Mutating a nanobody against a RelE/ParE family toxin

The target was a RelE/ParE family toxin from a type II toxin-antitoxin system of an unclassified Actinomycetota bacterium, possibly one domain of a larger protein. The binder was a 125-residue nanobody. Every structure and binding outcome here came from computation, not experiment.

Target sequence: MEFTATPEFLEVYTILDDPTAECVDRAIRRVLVQPDSAWARQNRVVGELGSSWLIALRCHGHDLALYWRQVEAESVELLLLLRQ

Starting nanobody: DVQLVESGGGLVQPGGSLRLSCAASGRTFRKHSMGWFRQAPGKEREFVVAITAGGSTNDAVSLEGRFTISRDNAKNTVYLQINSLRPEDTAVYYCASSEFRFVHIPPSGSTVNYWGQGTLVTVSS

The predicted pose of the binder on its target:
Amino acid sequence: MEFTATPEFLEVYTILDDPTAECVDRAIRRVLVQPDSAWARQNRVVGELGSSWLIALRCHGHDLALYWRQVEAESVELLLLLRQ
Amino acid sequence: DVQLVESGGGLVQPGGSLRLSCAASGRTFRKHSMGWFRQAPGKEREFVVAITAGGSTNDAVSLEGRFTISRDNAKNTVYLQINSLRPEDTAVYYCASSEFRFVHIPPSGSTVNYWGQGTLVTVSS
Repeated sequence: MEFTATPEFLEVYTILDDPTAECVDRAIRRVLVQPDSAWARQNRVVGELGSSWLIALRCHGHDLALYWRQVEAESVELLLLLRQ
Repeated sequence: DVQLVESGGGLVQPGGSLRLSCAASGRTFRKHSMGWFRQAPGKEREFVVAITAGGSTNDAVSLEGRFTISRDNAKNTVYLQINSLRPEDTAVYYCASSEFRFVHIPPSGSTVNYWGQGTLVTVSS
């Protein structure tokens, strides 16, 4: 499974401490292995450009939201990482 | 910024071995997923092998395990061990670095943020 990330995603990702980044990366790996799973698609977000997916994450006491979309059958885009 | 400088390329005979080095400068080497790509004359750049900050590796199946990546975080260096060299391994070899830490660089190189200048490996026919 191929993937890319937006500059907005990387802006948040690069300042994470290592334990939080590892937790986020574990979620990314789950999406890449099973993008069609109920877990990866737990929350649908519909916009003008189509469907994306929200994953709620709890990483070492921090609440995060991971937004992603399927670009093509073998490609995923990481759209945004928000702290809640 | 991260700067990557490859070395160790040269002329080798078929069946030989070669070890390439990639010296990284900048603050973030130990936090980056790293990889090796290569580009043969007249061909597109192709994936060879990747390693995460945690040491997990992923290699191109077509290369039959002849290429091994390792990292030495104390020296800010990534290595590529190439065994059983073949003429088709003739290429410029590029070191790559990604801002991701514990997810491998994918074969397309889509997450690569920094590329080295490359080092030429020539395998005599």

Numbering runs sequentially along each chain, with no antibody scheme. The toxin's site combined an N-terminal strand, including Glu2 and Phe3, with helices bearing Leu10, Tyr13, Thr14, Asp18, Glu22, Asp25 and Arg29. The nanobody met it with its CDR3 loop, whose Phe100 lay among the toxin's Phe3, Ala5, Phe9, Leu10, Tyr13, Ile28 and Leu78. All mutations were in the nanobody, in CDR3 unless noted. Each mutant was built from and compared with the incumbent, the best design so far.

1. The first mutant combined Phe102 to Gln, Pro106 to Arg and Ser110 to Asn. It was predicted to bind better and became the incumbent. Gln102 kept the backbone hydrogen bonds to the toxin's Asp25 and Arg29 and added a bond to Glu22, which phenylalanine's ring could not offer. Arg106 stayed against Glu2 and Phe3, while Asn110 traded a bond to the Phe3 backbone for contact with Thr4. Elsewhere, the nanobody's Arg30 gained a salt bridge to Asp18, and its Arg101 lost bonds to the backbone of Tyr13 and Thr14. No single mutation could be credited.

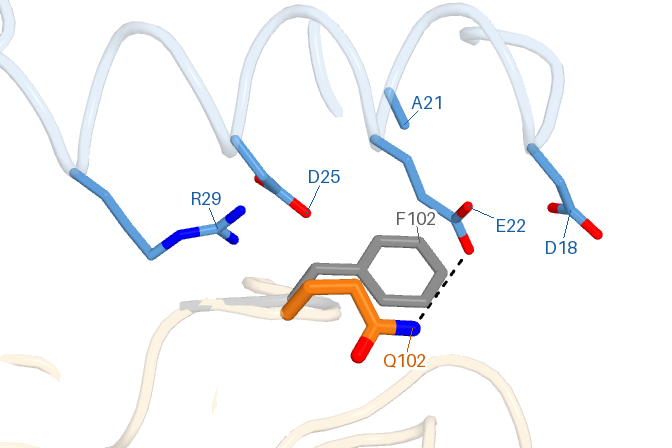
Phe102 to Gln, with the old side chain gray, the new one orange, and the toxin's Asp18, Ala21, Glu22, Asp25 and Arg29 blue. The close-ups each come from a single predicted structure, whose polar contacts are dashed; the text counts only contacts that most of the models share.

2. With Ser108 to Leu, predicted affinity fell sharply. Leucine kept the backbone bond to the toxin's Glu2 but had no hydroxyl to preserve serine's side-chain bond. The nanobody's Arg30, Arg101 and Gln102 also lost links to Asp18, Leu16 and Glu22, respectively, although Arg101 gained a backbone bond to Asp25. The serine may have helped position the whole loop.

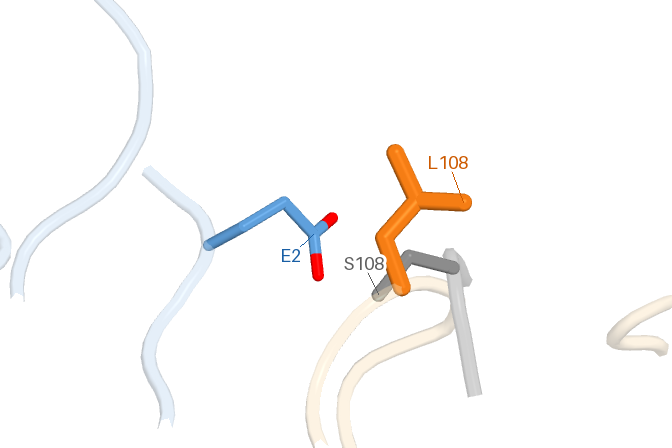
Ser108 to Leu beside the toxin's Glu2.

3. Next came Arg30 to Lys in CDR1, Phe100 to Trp and Gln102 to Arg. This mutant was predicted to bind much worse. No reliable complex emerged, so only the old contacts offered clues. Tryptophan may have crowded the hydrophobic pocket around Phe100, but the residues bonding to the toxin's Asp18 and Glu22 had changed too.

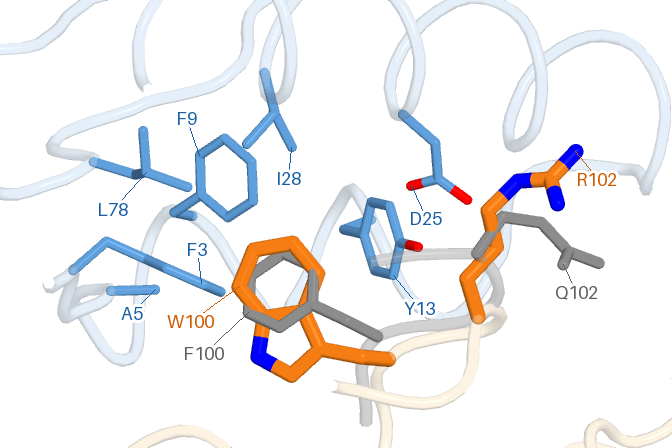
Phe100 to Trp and Gln102 to Arg, with the toxin's Phe3, Ala5, Phe9, Tyr13, Asp25, Ile28 and Leu78.

4. Glu99 to Asp, Arg101 to Gln, Arg106 to Asp and Asn110 to Lys together brought a large fall in predicted affinity. The binding mode became uncertain. The original residues had touched the toxin's Thr14, Asp18, Glu2 and Thr4, respectively. Placing aspartate near Glu2 might have caused repulsion, though the mutations could not be separated.

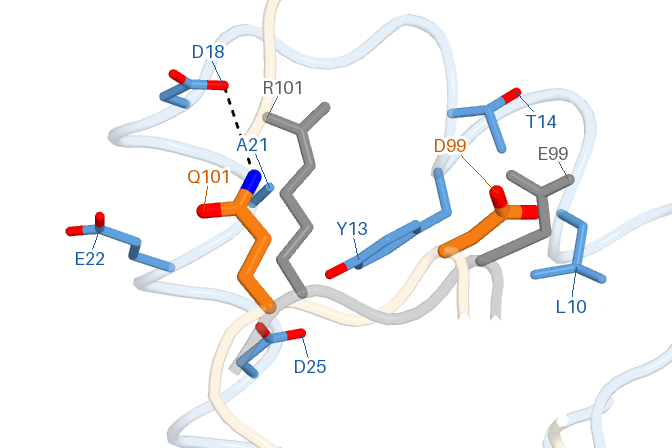
Arg101 to Gln and Glu99 to Asp near the toxin's Leu10, Tyr13, Thr14, Asp18, Ala21, Glu22 and Asp25.

5. Arg101 to Leu, on its own, was predicted to bind far worse. Arginine had formed a salt bridge with the toxin's Asp18, bonded to Tyr13 and the Leu16 backbone, and rested against Ala21. The leucine mutant could not be placed with confidence. One reading was that a branched, nonpolar side chain suited these polar surroundings poorly.

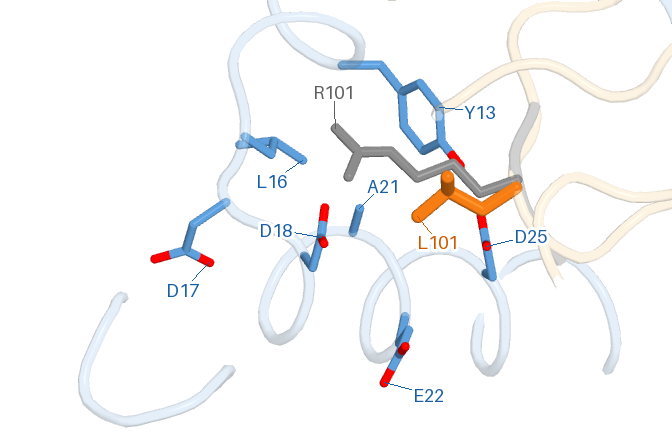
Arg101 to Leu, with the toxin's Tyr13, Leu16, Asp17, Asp18, Ala21, Glu22 and Asp25.

6. When Arg106 to Asn, Ser108 to His and Asn110 to Leu were combined, predicted affinity dropped steeply. All three positions had faced the toxin's strand from Glu2 to Thr4, and no dependable arrangement replaced those contacts. Losing the serine hydroxyl was a plausible cause, given mutant 2, but it was not isolated here.

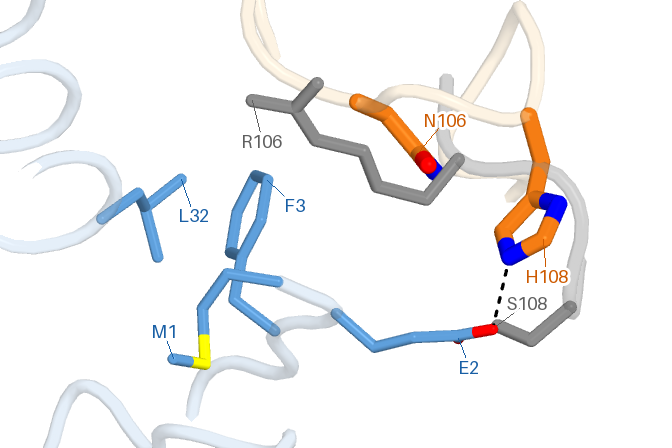
Arg106 to Asn and Ser108 to His near the toxin's Met1, Glu2, Phe3 and Leu32.

7. The seventh mutant carried Arg30 to Lys, Arg101 to Glu and His104 to Met. It was predicted to bind much worse, and its placement was unresolved. Both arginines had paired with the toxin's Asp18, whereas His104 had only grazed Phe3. Glutamate at 101 reversed the charge beside an acidic residue, making repulsion a reasonable suspect.

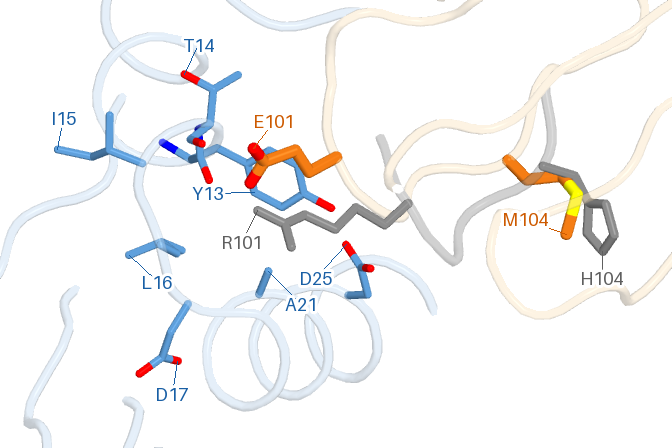
Arg101 to Glu and His104 to Met, laid onto the incumbent's pose, with the toxin's Tyr13, Thr14, Ile15, Leu16, Asp17, Ala21 and Asp25.

8. Val103 to Glu caused a large drop in predicted affinity. Valine had nestled against the toxin's Phe3, Asp25 and Ile28, and the mutant yielded no trustworthy complex. Glutamate probably paid twice, by bringing a charge among hydrophobic residues and by approaching another carboxylate.

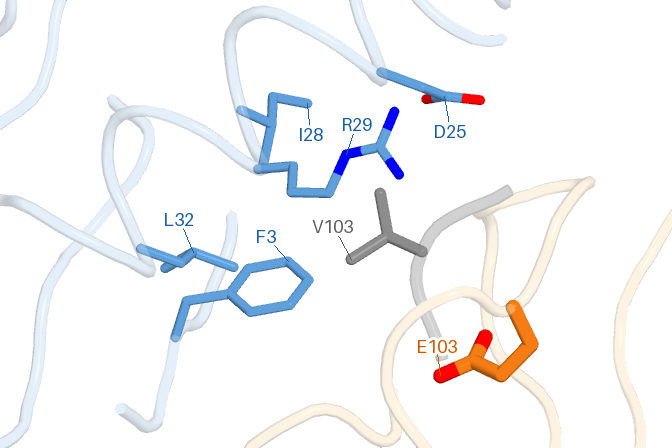
Val103 to Glu among the toxin's Phe3, Asp25, Ile28, Arg29 and Leu32.

9. With Glu99 to Tyr, predicted affinity rose, and this mutant became the incumbent. Glutamate had touched only the toxin's Thr14, while tyrosine also reached Leu10. The gain could have come from covering more nonpolar surface, from removing a negative charge near an acidic target, or from both.

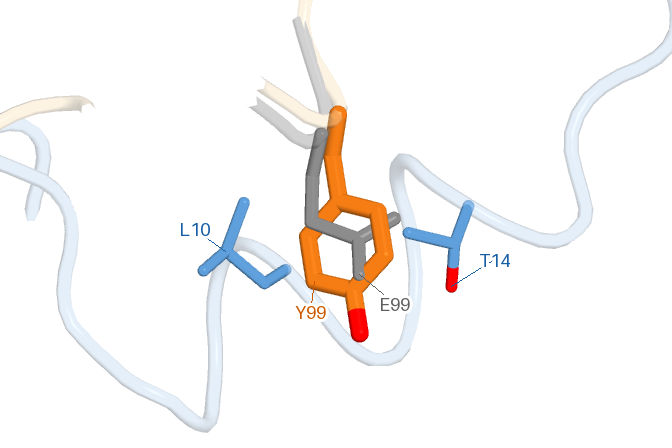
Glu99 to Tyr beside the toxin's Leu10 and Thr14.

10. Tyr99 to Leu left predicted affinity about the same, so tyrosine stayed. Leucine touched the toxin's Leu10 and Thr14 just as tyrosine had. Apparently neither the aromatic ring nor its hydroxyl was required here.

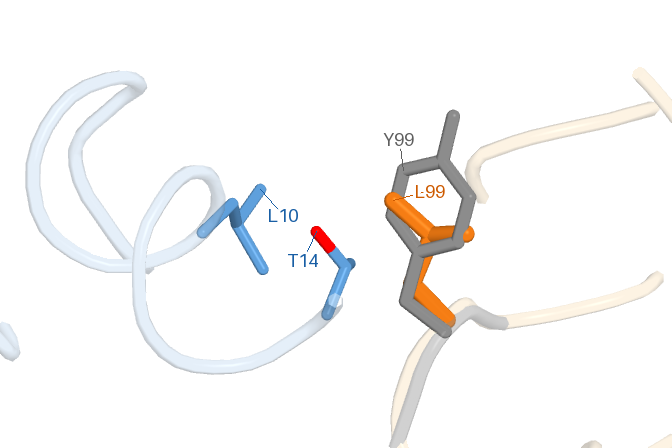
Tyr99 to Leu with the toxin's Leu10 and Thr14.

11. Phe100 to Tyr, Val103 to Phe and Ser108 to Asn made a mutant predicted to bind far worse. Its position on the toxin was uncertain. The mutations added a hydroxyl in the hydrophobic pocket, enlarged the neighbouring side chain against Phe3 and Ile28, and replaced the serine bonded to Glu2. Any of these might have spoiled the fit.

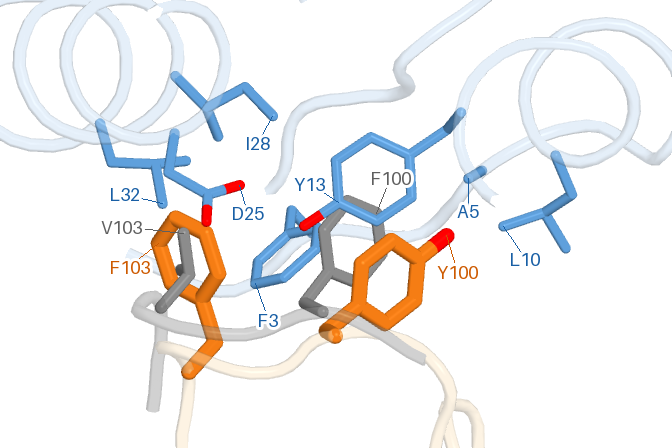
Phe100 to Tyr and Val103 to Phe, with the toxin's Phe3, Ala5, Leu10, Tyr13, Asp25, Ile28 and Leu32.

12. Arg101 to Gln, now alone, made little difference to predicted affinity, and the incumbent stood. Glutamine kept the backbone bond to the toxin's Tyr13 but gave up the contacts with Leu16, Asp18 and Ala21. The nanobody's Gln102 also lost its bond to Glu22. The salt bridge was therefore dispensable in this background. Polarity may have mattered more than charge, although leucine had been tested before Tyr99 was present.

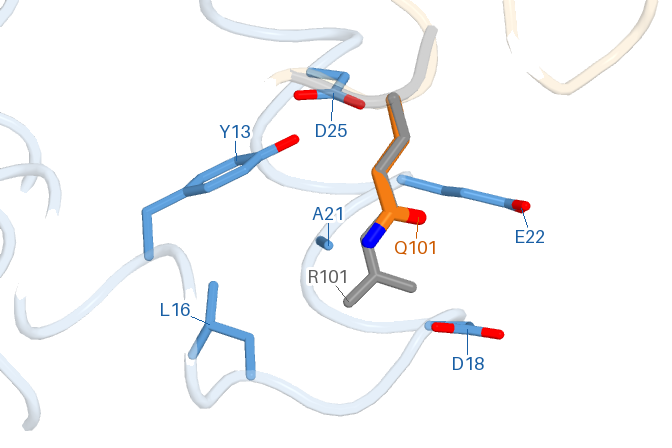
Arg101 to Gln near the toxin's Tyr13, Leu16, Asp18, Ala21, Glu22 and Asp25.

13. The combination of Tyr99 to Gly, Pro107 to Ile and Thr111 to Asp sent predicted affinity far down. No credible pose remained. Glycine removed the side chain covering the toxin's Leu10 and Thr14, and aspartate put a charge where threonine had met Phe3. Pro107 had merely brushed Glu2. The cause could not be narrowed to one mutation.

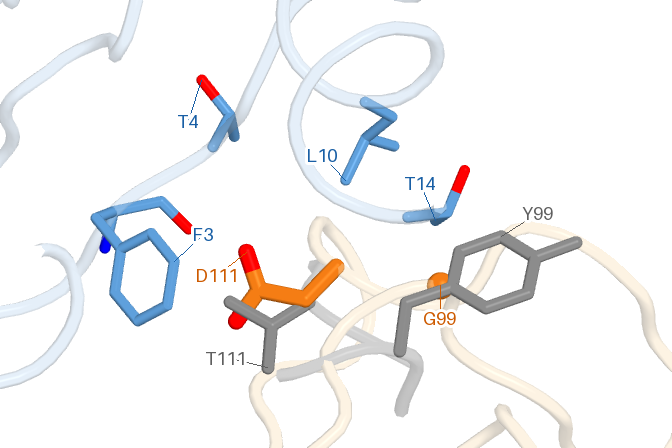
Tyr99 to Gly and Thr111 to Asp, with the toxin's Phe3, Thr4, Leu10 and Thr14.

14. Another mutant joined Phe100 to Glu, Val103 to Gly, Ser108 to Gly and Thr111 to Ile. It was predicted to bind much worse, with no well-defined interface. Stripping out the hydrophobic pair that covered the toxin's Phe3 and Ile28 seemed the likeliest reason, though the contacts made by Ser108 with Glu2 and Thr111 with Phe3 were also at stake.

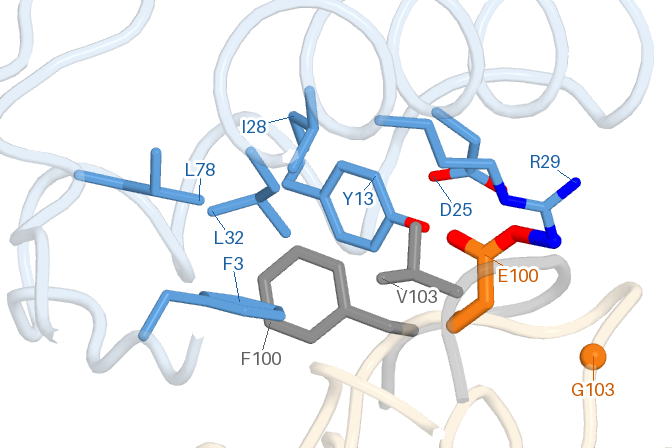
Phe100 to Glu and Val103 to Gly among the toxin's Phe3, Tyr13, Asp25, Ile28, Arg29, Leu32 and Leu78.

15. After Tyr99 to Arg, predicted affinity was essentially unchanged, and tyrosine was retained. Arginine touched the toxin's Thr14 but not Leu10, just like the original glutamate. Contact with Leu10 thus seemed optional. What tyrosine, leucine and arginine shared was a sizeable side chain without negative charge, which may better explain the gain in mutant 9.

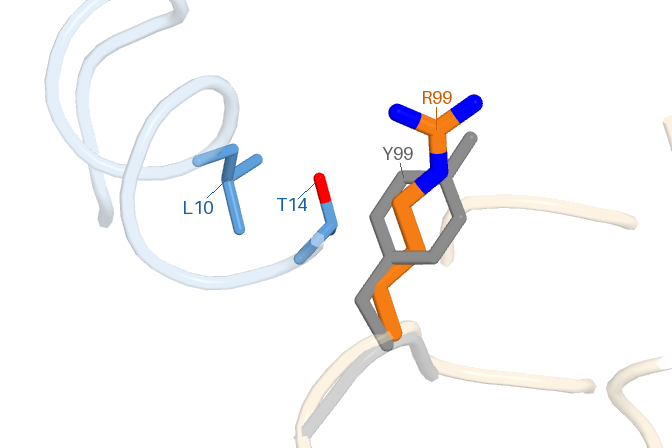
Tyr99 to Arg beside the toxin's Leu10 and Thr14.

16. Gln102 to Asn, Arg106 to Pro, Pro107 to Lys and Asn110 to Ser were made together. The mutant was predicted to bind better and took over as incumbent. The shorter Asn102 still bonded to the toxin's Glu22, Asp25 and Arg29. Pro106 and Ser110 restored starting residues, giving up a bond to the Met1 backbone and recovering one to the Phe3 backbone. Lys107 added a bond to Glu2 through its backbone, which unlike proline's has an amide hydrogen. The nanobody's Arg101 and Ser108 lost some packing against Asp18 and Glu2, respectively. Better bonding along the strand may have helped, but the credit belonged to the set.

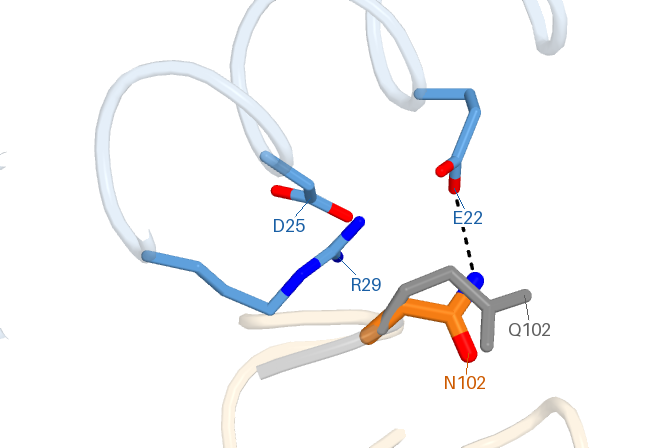
Gln102 to Asn with the toxin's Glu22, Asp25 and Arg29.

17. With Tyr99 to Asn, Arg101 to Trp and Lys107 to Tyr, predicted affinity fell a long way. The mutant had no convincing placement. The replaced residues had contacted the toxin's Leu10 and Thr14, the stretch from Tyr13 to Ala21, and Glu2, respectively. Bulky tryptophan may have fitted poorly at the polar position 101, though it was never tested alone.

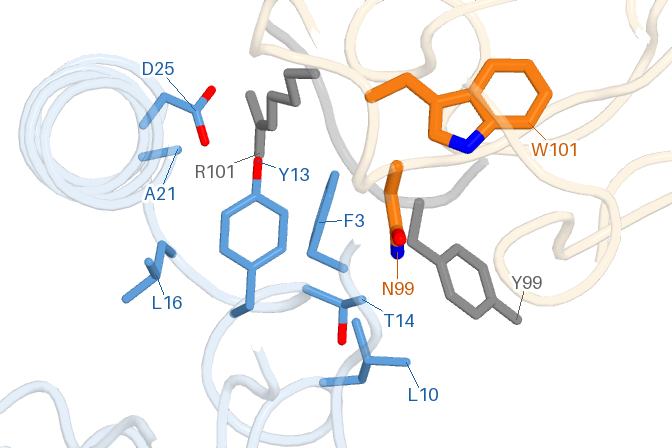
Arg101 to Trp and Tyr99 to Asn, laid onto the incumbent's pose, with the toxin's Phe3, Leu10, Tyr13, Thr14, Leu16, Ala21 and Asp25.

Mutant 16 was the best overall, predicted to bind far better than the starting nanobody, with a confidently modelled interface. Its net mutations were Glu99 to Tyr, Phe102 to Asn and Pro107 to Lys.

Final nanobody: DVQLVESGGGLVQPGGSLRLSCAASGRTFRKHSMGWFRQAPGKEREFVVAITAGGSTNDAVSLEGRFTISRDNAKNTVYLQINSLRPEDTAVYYCASSYFRNVHIPKSGSTVNYWGQGTLVTVSS

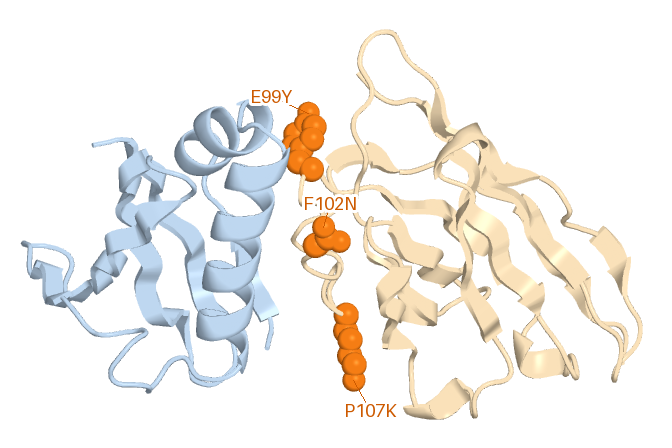
The final complex, with the toxin pale blue, the nanobody pale orange, and side chains that differ from the start as orange spheres.

Against this toxin, the predictions favored a CDR3 with a hydrophobic center and polar flanks. Phe100 filled the pocket and Val103 lay beside it, although Phe100 was only ever replaced alongside other mutations. Position 99 accepted tyrosine, leucine or arginine, and position 101 the polar arginine or glutamine. The improved designs carried an amide at 102, facing the toxin's Glu22. Along the toxin's strand, the best design used Ser108's hydroxyl and Lys107's backbone to hold Glu2, with Pro106, Ser110 and Thr111 meeting Phe3. The clearest things to avoid were leucine at 101 or 108 and negative charge at 99 or 103. The combined mutants also suggested, less firmly, avoiding extra bulk in the hydrophobic center and new carboxylates facing this acidic site.